Substitutions in a helical minibinder against a bacterial tautomerase

The starting design is an 83-residue minibinder that lays its second and third helices across a mostly helical surface of its target, a bacterial tautomerase. All structures and binding effects described here are model predictions, and experiments might show otherwise.

Target sequence: MPYLQLDVPTRYPVELKRQAALRFAALYARIMQTSIDRVTVGFRELGEGNLWSALGGEPEPAAILMCDVRSGRPPEQRAELAQALIDICVELLGLRSDRLVVEFTQHTGDEMYRAAGGWGPDWSKVEAETNTSV

Starting binder sequence: HSLSLDEAREILEEIRDVLEENFGDDQEGKVIIQEVTELLDYIDDDSADEDVVDPIVRFLVKELVREFGGNDEVREIRDAVNQ

Backbone model:
């Protein structure tokens, strides 16, 4: 199932993170056409001095949002998701868009295992079309 | 001007009432209702921190206006928060 992990060089109050997780999950569900209750959101608060980017030639504090999703989702859909997630990181969490990157990893259904039901299914375009609620 | 917990509760309850009455079947309406409900639960815990609640309420009002700003009651909520 999808896993969204935000790595940050700071700390946030728990309730702020809970609200961010809710919005991330809602955006994922809408854009990726899946159920909100299938999204897991993690926060890795690495602390000051523990996450850097040298994109401007000098290292500066930075953040990374890792999105692990099933293989086959179109690049355009993933780009839309990335932009929406960045907006929330900026608006709610005060992160800088020029010091935040979204990286995708992809997996097949037999790379996600649960005690209830075992391996997950692969994603397909047909599934996305049939998961839309009426 | 930071919102007190009482002010935040009143705003959140009004957001939920407007959304349930006018946008309860809208997918974004349902999401904001869930966000509001979760924050109200936090406030009701008696250990809520106003410094945490205030920025979240302001964020939710921005999302509300972005999605439903054509509605008169939504604009009244925005105006009440902005004074």
């Amino acid at each position: 199932m999808p896993y969204l992990q935000l790595d940050v060089p700071t700390r946030y109050p728990v309730e702020l993170k809970r609200q961010a997780a809710l919005r991330f999950a809602a955006l994922y569900a809408r854009i990726m056409q899946t159920s909100i209750d299938r999204v897991t959101v993690g926060f890795r608060e690495l602390g000051e001095g523990n996450l850097w980017s040298a994109l401007g030639g000098e290292p500066e504090p930075a953040a990374i949002l890792m999105c692990d999703v099933r293989s086959g989702r179109p690049p355009e859909q993933r780009a839309e998701l990335a932009q929406a997630l960045i907006d929330i990181c900026v608006e709610l969490l005060g992160l800088r868009s020029d010091r935040l990157v979204v990286e995708f990893t992809q997996h097949t259904g037999d790379e996600m295992y649960r005690a209830a039901g075992g391996w997950g299914p692969d994603w397909s375009k047909v599934e996305a079309e049939t998961n839309t609620s009426v | 001007h930071s919102l007190s917990l009482d002010e935040a509760r009143e705003i959140l309850e009004e957001i939920r009432d407007v959304l349930e009455e006018n946008f309860g079947d809208d997918q974004e309406g349902k999401v904001i209702i869930q966000e509001v409900t979760e924050l109200l639960d936090y406030i009701d815990d008696d250990s809520a921190d106003e410094d945490v609640v205030d920025p979240i309420v302001r964020f939710l009002v921005k999302e509300l206006v972005r999605e439903f700003g054509g509605n008169d009651e939504v604009r009244e909520i925005r105006d009440a928060v902005n004074q």

On binder helix 2, Glu28 and Glu35 form salt bridges with target Arg23, and Glu38 forms one with target Arg18. Binder Gln34, Glu35 and Glu38 gather around target Leu22, Val31 meets target Ala26, and Leu39 and Tyr42 lie against target Glu15. On binder helix 3, Val52 and Ile56 cover the target from Pro13 to Gln19, Phe59 sits among target Arg23, Ile88, Glu91 and Leu92, and Glu63 lies near the like charge of target Glu91. This design is the first running best.

Trial 1 makes the substitution Y42W in helix 2, and predicted affinity is far lower. Tyrosine rests against target Glu15, whereas the tryptophan variant cannot be placed reliably on the target. The larger ring may fit poorly here, or the hydroxyl may matter, but the modest original contact does little to explain so large a loss.

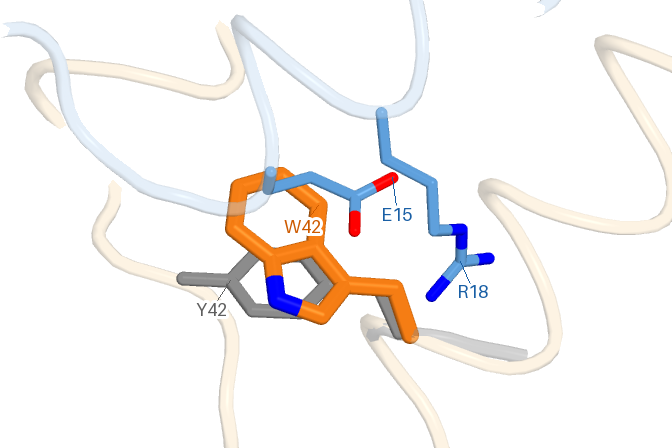
Y42W laid onto the earlier design's pose, with the old side chain in gray, the new one in orange, and target Glu15 and Arg18 in blue. In every panel, a dashed line is a polar contact in that particular model; the discussion ignores those that don't recur across predictions.

In trial 2, E63Q in helix 3 underperforms the running best in silico. An amide in place of the carboxylate should relieve repulsion from target Glu91, yet the model no longer settles on a binding mode. The starting contacts do not explain this result, and the substitution is dropped.

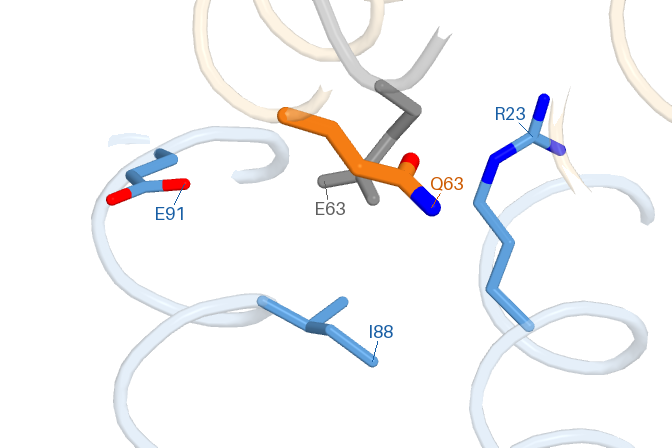
Close-up of E63Q with target Arg23, Ile88 and Glu91.

Trial 3 introduces F59W, with a strongly negative predicted effect. The phenylalanine reaches from target Arg23 across to Ile88, Glu91 and Leu92, a site lined by aliphatic side chains and the carbon stems of charged ones. With tryptophan the binder's position becomes uncertain, which suggests that a space suited to a phenyl ring does not readily accept an indole.

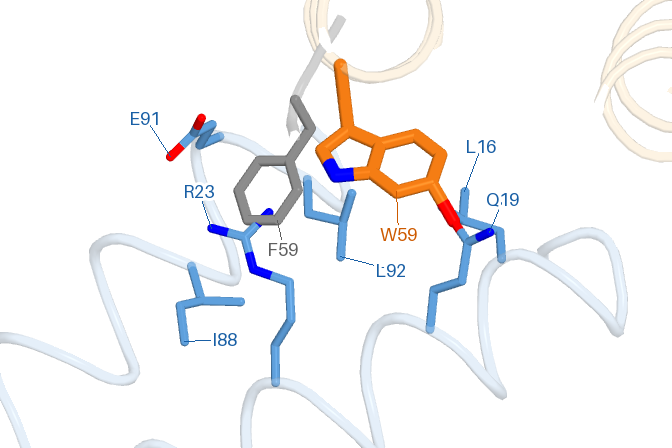
F59W among target Leu16, Gln19, Arg23, Ile88, Glu91 and Leu92.

Trial 4 combines F59Y and L60Q, and by the model the variant is much less likely to bind. Beside the well-surrounded Phe59, binder Leu60 only grazes target Gln19; after the changes, no dependable complex is predicted. A hydroxyl may be unwelcome near target Ile88 and Leu92, or glutamine may disturb the binder's own packing, and the two possibilities cannot be separated.

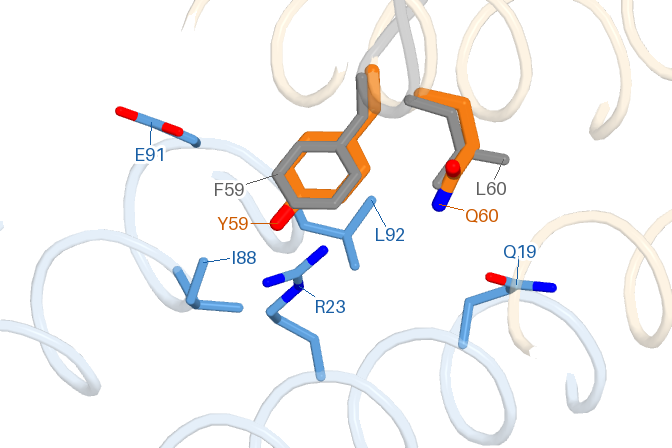
F59Y and L60Q laid onto the earlier pose, with target Gln19, Arg23, Ile88, Glu91 and Leu92.

With E35Y in trial 5, predicted affinity is much lower. Binder Glu35, in the middle of the helix 2 face, has a backbone hydrogen bond with target Gln19, touches target Leu22 and pairs with target Arg23. The tyrosine variant has no well-defined placement. Loss of the charge pair is a plausible cause, perhaps compounded by the bulk of the ring.

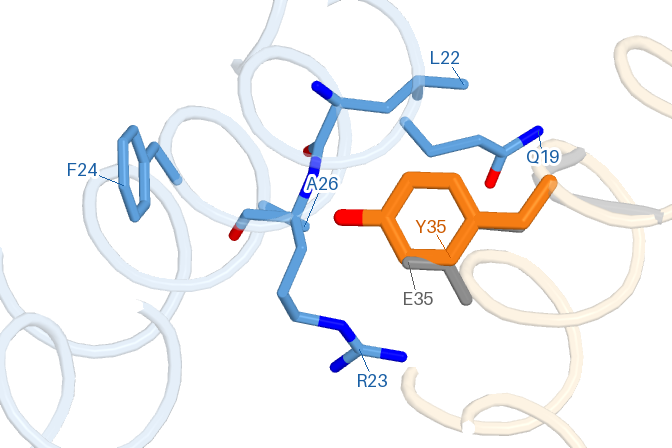
E35Y overlaid on the earlier pose, beside target Gln19, Leu22, Arg23, Phe24 and Ala26.

Trial 6 pairs E35R with E63D and underperforms by a wide margin in silico. The bound arrangement is unresolved, but in the earlier pose binder Arg35 would face target Arg23, turning an attraction into a repulsion. Binder Asp63 would keep its negative charge on a shorter side chain near target Glu91. The charge reversal is a reasonable suspect, although neither substitution is tested alone.

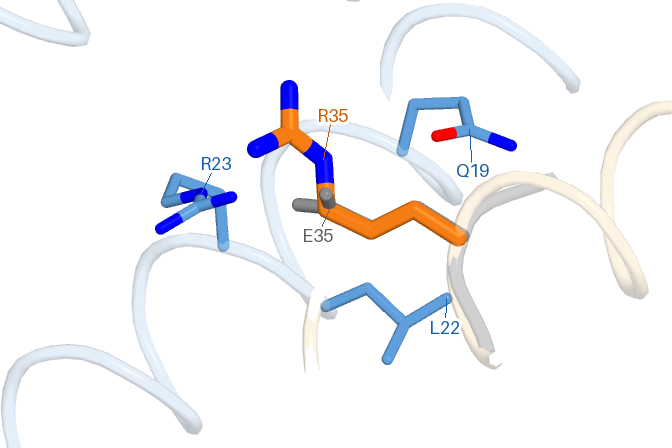
E35R overlaid on the earlier pose, beside target Gln19, Leu22 and Arg23.

For E35L with Y42E, in trial 7, the predicted effect is strongly negative. Leucine cannot keep the salt bridge to target Arg23, and glutamate puts a like charge where tyrosine lay against target Glu15. Either could account for the model's failure to position the binder. Aromatic, basic and aliphatic replacements of Glu35 have all accompanied large losses, consistent with a need for its carboxylate. The starting design remains the running best.

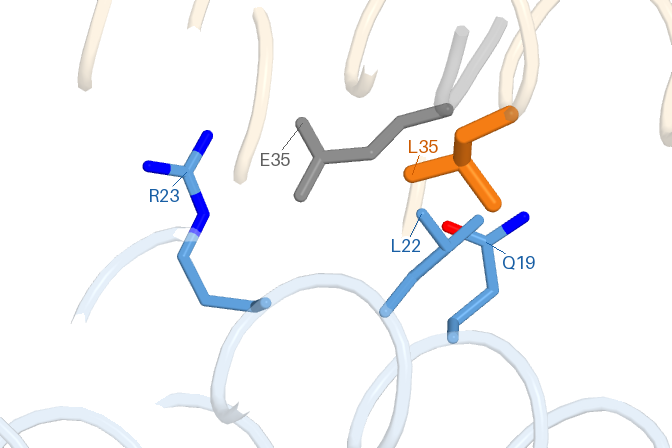
E35L laid onto the earlier pose, with target Gln19, Leu22 and Arg23.

Trial 8 makes E38L in helix 2, which outperforms the running best in silico. Glutamate touches target Arg18 and Leu22 and forms a salt bridge with the arginine; leucine gives up the bridge and simply rests against Arg18. An exposed charge pair often contributes little because water competes for both partners, so covering the arginine's carbon stem may be worth more. E38L is carried forward.

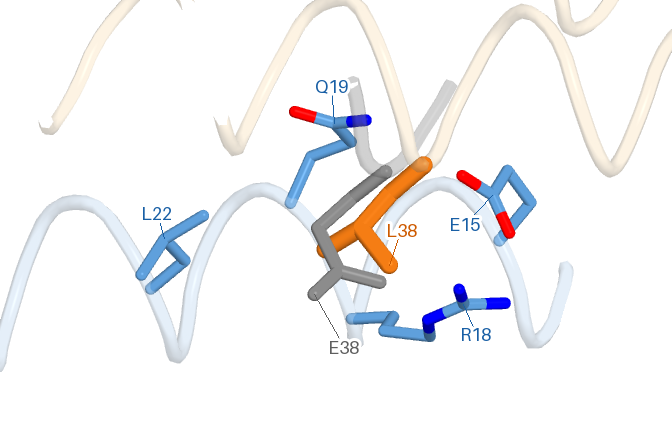
Close-up of E38L with target Glu15, Arg18, Gln19 and Leu22.

In trial 9, I56N leaves the design far less likely to bind, by the model. The isoleucine on helix 3 nestles against target Glu15, Leu16 and Gln19, while the asparagine variant yields no trustworthy complex. A smaller polar side chain probably fills this space poorly and is costly to bury, and asparagine is also a weak helix former. Ile56 is retained.

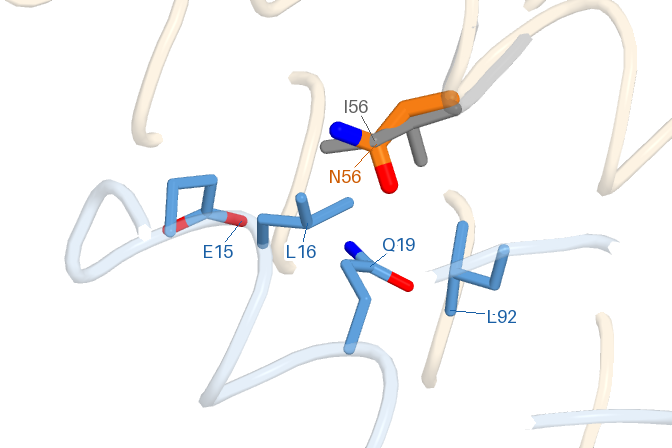
I56N laid onto the earlier pose, with target Glu15, Leu16, Gln19 and Leu92.

Trial 10 introduces L39A, and predicted affinity is higher. The leucine on helix 2 leans on target Glu15, whereas alanine makes only a glancing contact with target Gln19. The contacts alone do not explain the gain, though a small, helix-favoring residue might let its neighbors settle more comfortably. L39A joins E38L in the running best.

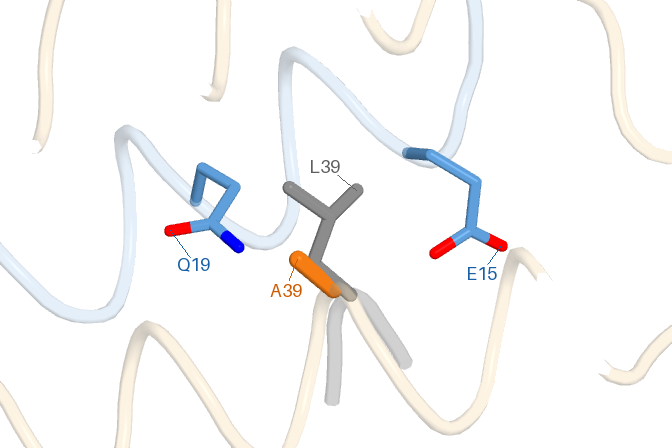
Close-up of L39A with target Glu15 and Gln19.

Trial 11 changes helix 3 with P55I and K62L, and the predicted effect is positive. Binder Pro55 only brushes target Leu92, while Ile55 lies against target Leu16. Binder Lys62 has no persistent partner, while Leu62 meets target Glu91. Both add nonpolar surface to the interface, and removing proline may also make the helix more regular. The gain belongs to the pair, and both are carried forward.

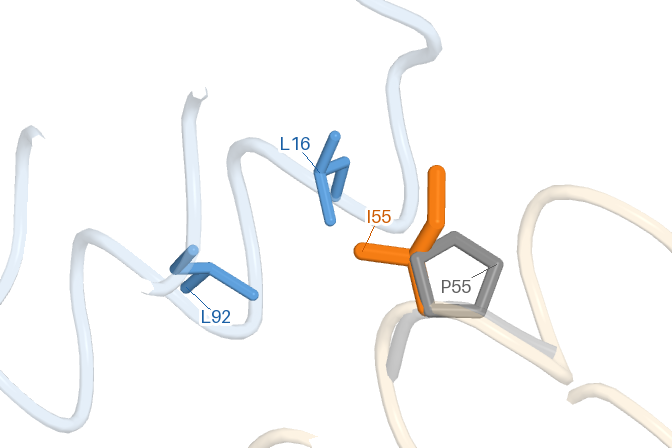
Close-up of P55I with target Leu16 and Leu92.

In trial 12, L38K greatly underperforms in silico. In the running best, binder Leu38 now touches both Arg18 and Leu22 of the target, but with lysine the model finds no convincing arrangement. Lysine would bring a positive charge beside Arg18 and offer a poorer partner to Leu22, which probably explains the loss. Leu38 stays.

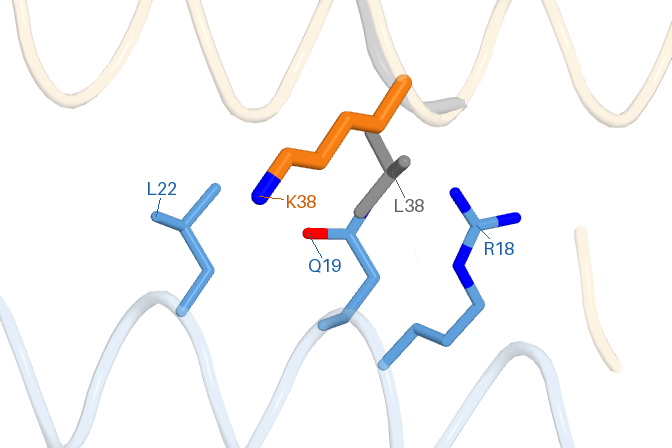
L38K overlaid on the earlier pose, beside target Arg18, Gln19 and Leu22.

Trial 13 combines G29A with E63Q, and predicted affinity is essentially unchanged. Position 29 in binder helix 2 makes no lasting target contact with either residue. Binder Glu63 by now lies against target Arg23; glutamine keeps that contact and exchanges the repulsion from target Glu91 for a hydrogen bond. The chemistry looks more favorable, yet the pair brings no evident benefit and is not kept.

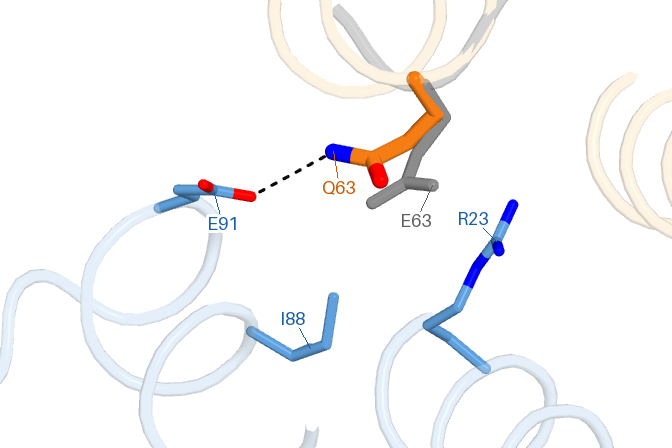
E63Q beside target Arg23, Ile88 and Glu91.

For D17A in trial 14, the predicted effect is neutral. The position is in binder helix 1, and neither aspartate nor alanine engages the target in a sustained way. Alanine generally suits a helix better, but any such advantage does not show here, and the running best stands.

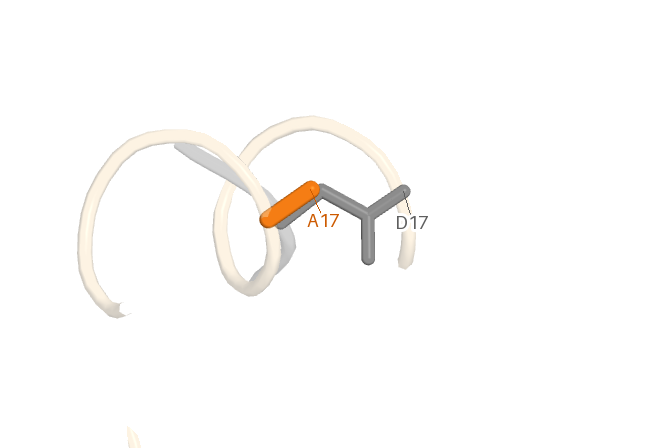
Close-up of D17A, with no target residue near enough to be drawn.

With E20R in trial 15, the design is about as likely to bind as before, by the model. This helix 1 position has no regular target partner before or after the change, so the reversed charge is probably too remote to matter. The substitution is not carried forward.

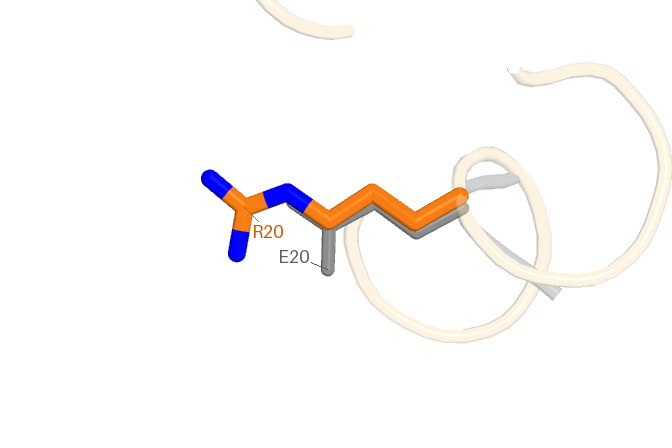
Close-up of E20R, with no target residue within drawing range.

Trial 16 makes L38W, and predicted affinity is far lower. Leucine's fit against target Arg18 and Leu22 gives way to a complex the model cannot define. Together with the glutamate and lysine results, this suggests that position 38 favors a nonpolar side chain of moderate size and that tryptophan is too bulky. Leu38 is again retained.

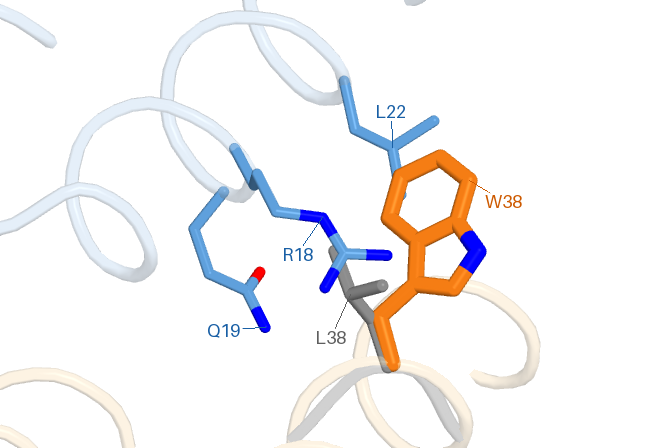
L38W laid onto the earlier pose, with target Arg18, Gln19 and Leu22.

In trial 17, E63S underperforms the running best in silico. Serine removes the like charge near target Glu91 and forms a hydrogen bond to target Arg23, where glutamate lay alongside it. Meanwhile, the salt bridge between binder Glu28 and that arginine is lost. The short side chain may draw Arg23 into a different position, gaining a local bond at the expense of the wider network. Glu63 stays.

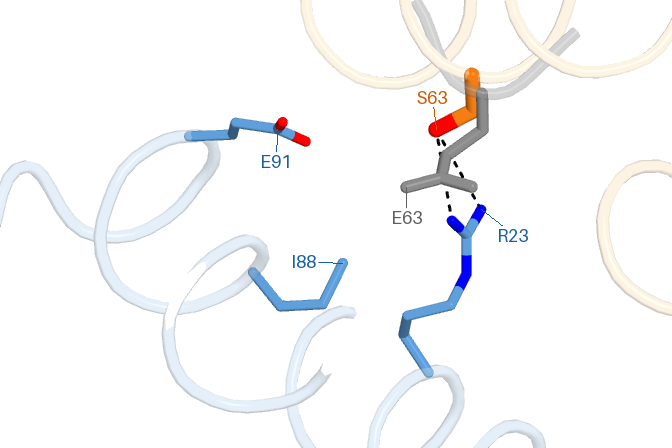
Close-up of E63S with target Arg23, Ile88 and Glu91.

Trial 18 pairs S4T with E63Q and performs on a par with the running best in silico. Binder position 4 is in a loop and has no stable target contact either way. Gln63 again rests against target Arg23 and hydrogen bonds to target Glu91. As in trial 13, glutamine appears tolerated in this background, although it was unfavorable in the starting design. Neither substitution is kept.

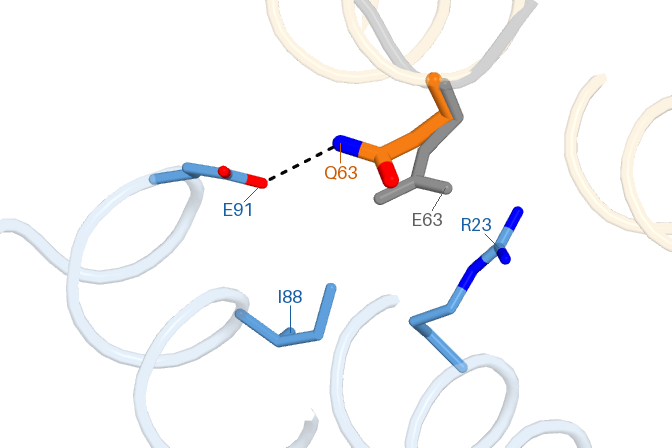
E63Q shown with target Arg23, Ile88 and Glu91.

The best design overall is the one from trial 11, carrying E38L, L39A, P55I and K62L. Its predicted affinity is far higher than that of the starting design, and its interface is modelled with confidence. That interface also includes a salt bridge from the unchanged binder Arg66 to target Glu91.

Final binder sequence: HSLSLDEAREILEEIRDVLEENFGDDQEGKVIIQEVTLALDYIDDDSADEDVVDIIVRFLVLELVREFGGNDEVREIRDAVNQ

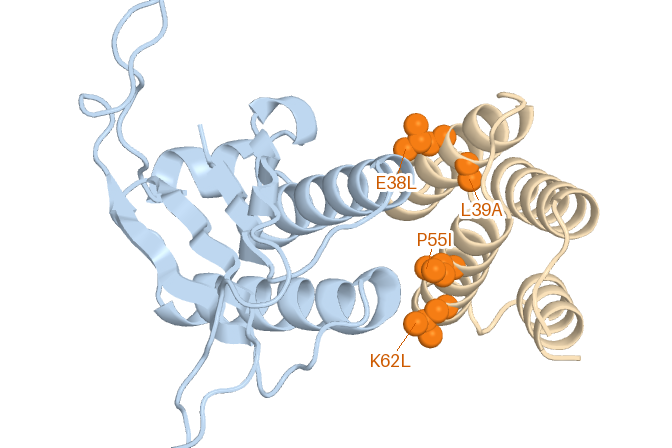
The whole final complex, with the target in pale blue, the binder in pale orange, and side chains that differ from the start as orange spheres.

For this target, the predictions favor a two-helix face that combines acidic partners for target Arg23 with closely fitted nonpolar side chains. On binder helix 2, that means Glu35, supported by Glu28, facing Arg23; a medium aliphatic residue such as leucine at 38, against target Arg18 and Leu22; a small residue at 39; and tyrosine at 42, beside target Glu15. On helix 3, it means Ile56 against target Glu15, Leu16 and Gln19, and Phe59 among target Arg23, Ile88, Glu91 and Leu92, with Ile55 and Leu62 favored as a pair. Binder position 63 suits glutamate, or apparently glutamine once the other changes are present, both being long enough to lie along Arg23.

The predictions argue against tryptophan at binder positions 38, 42 and 59, lysine at 38, asparagine at 56, serine at 63, and giving up the acid at 35. The substitutions tried away from the interface offer no evident predicted gain.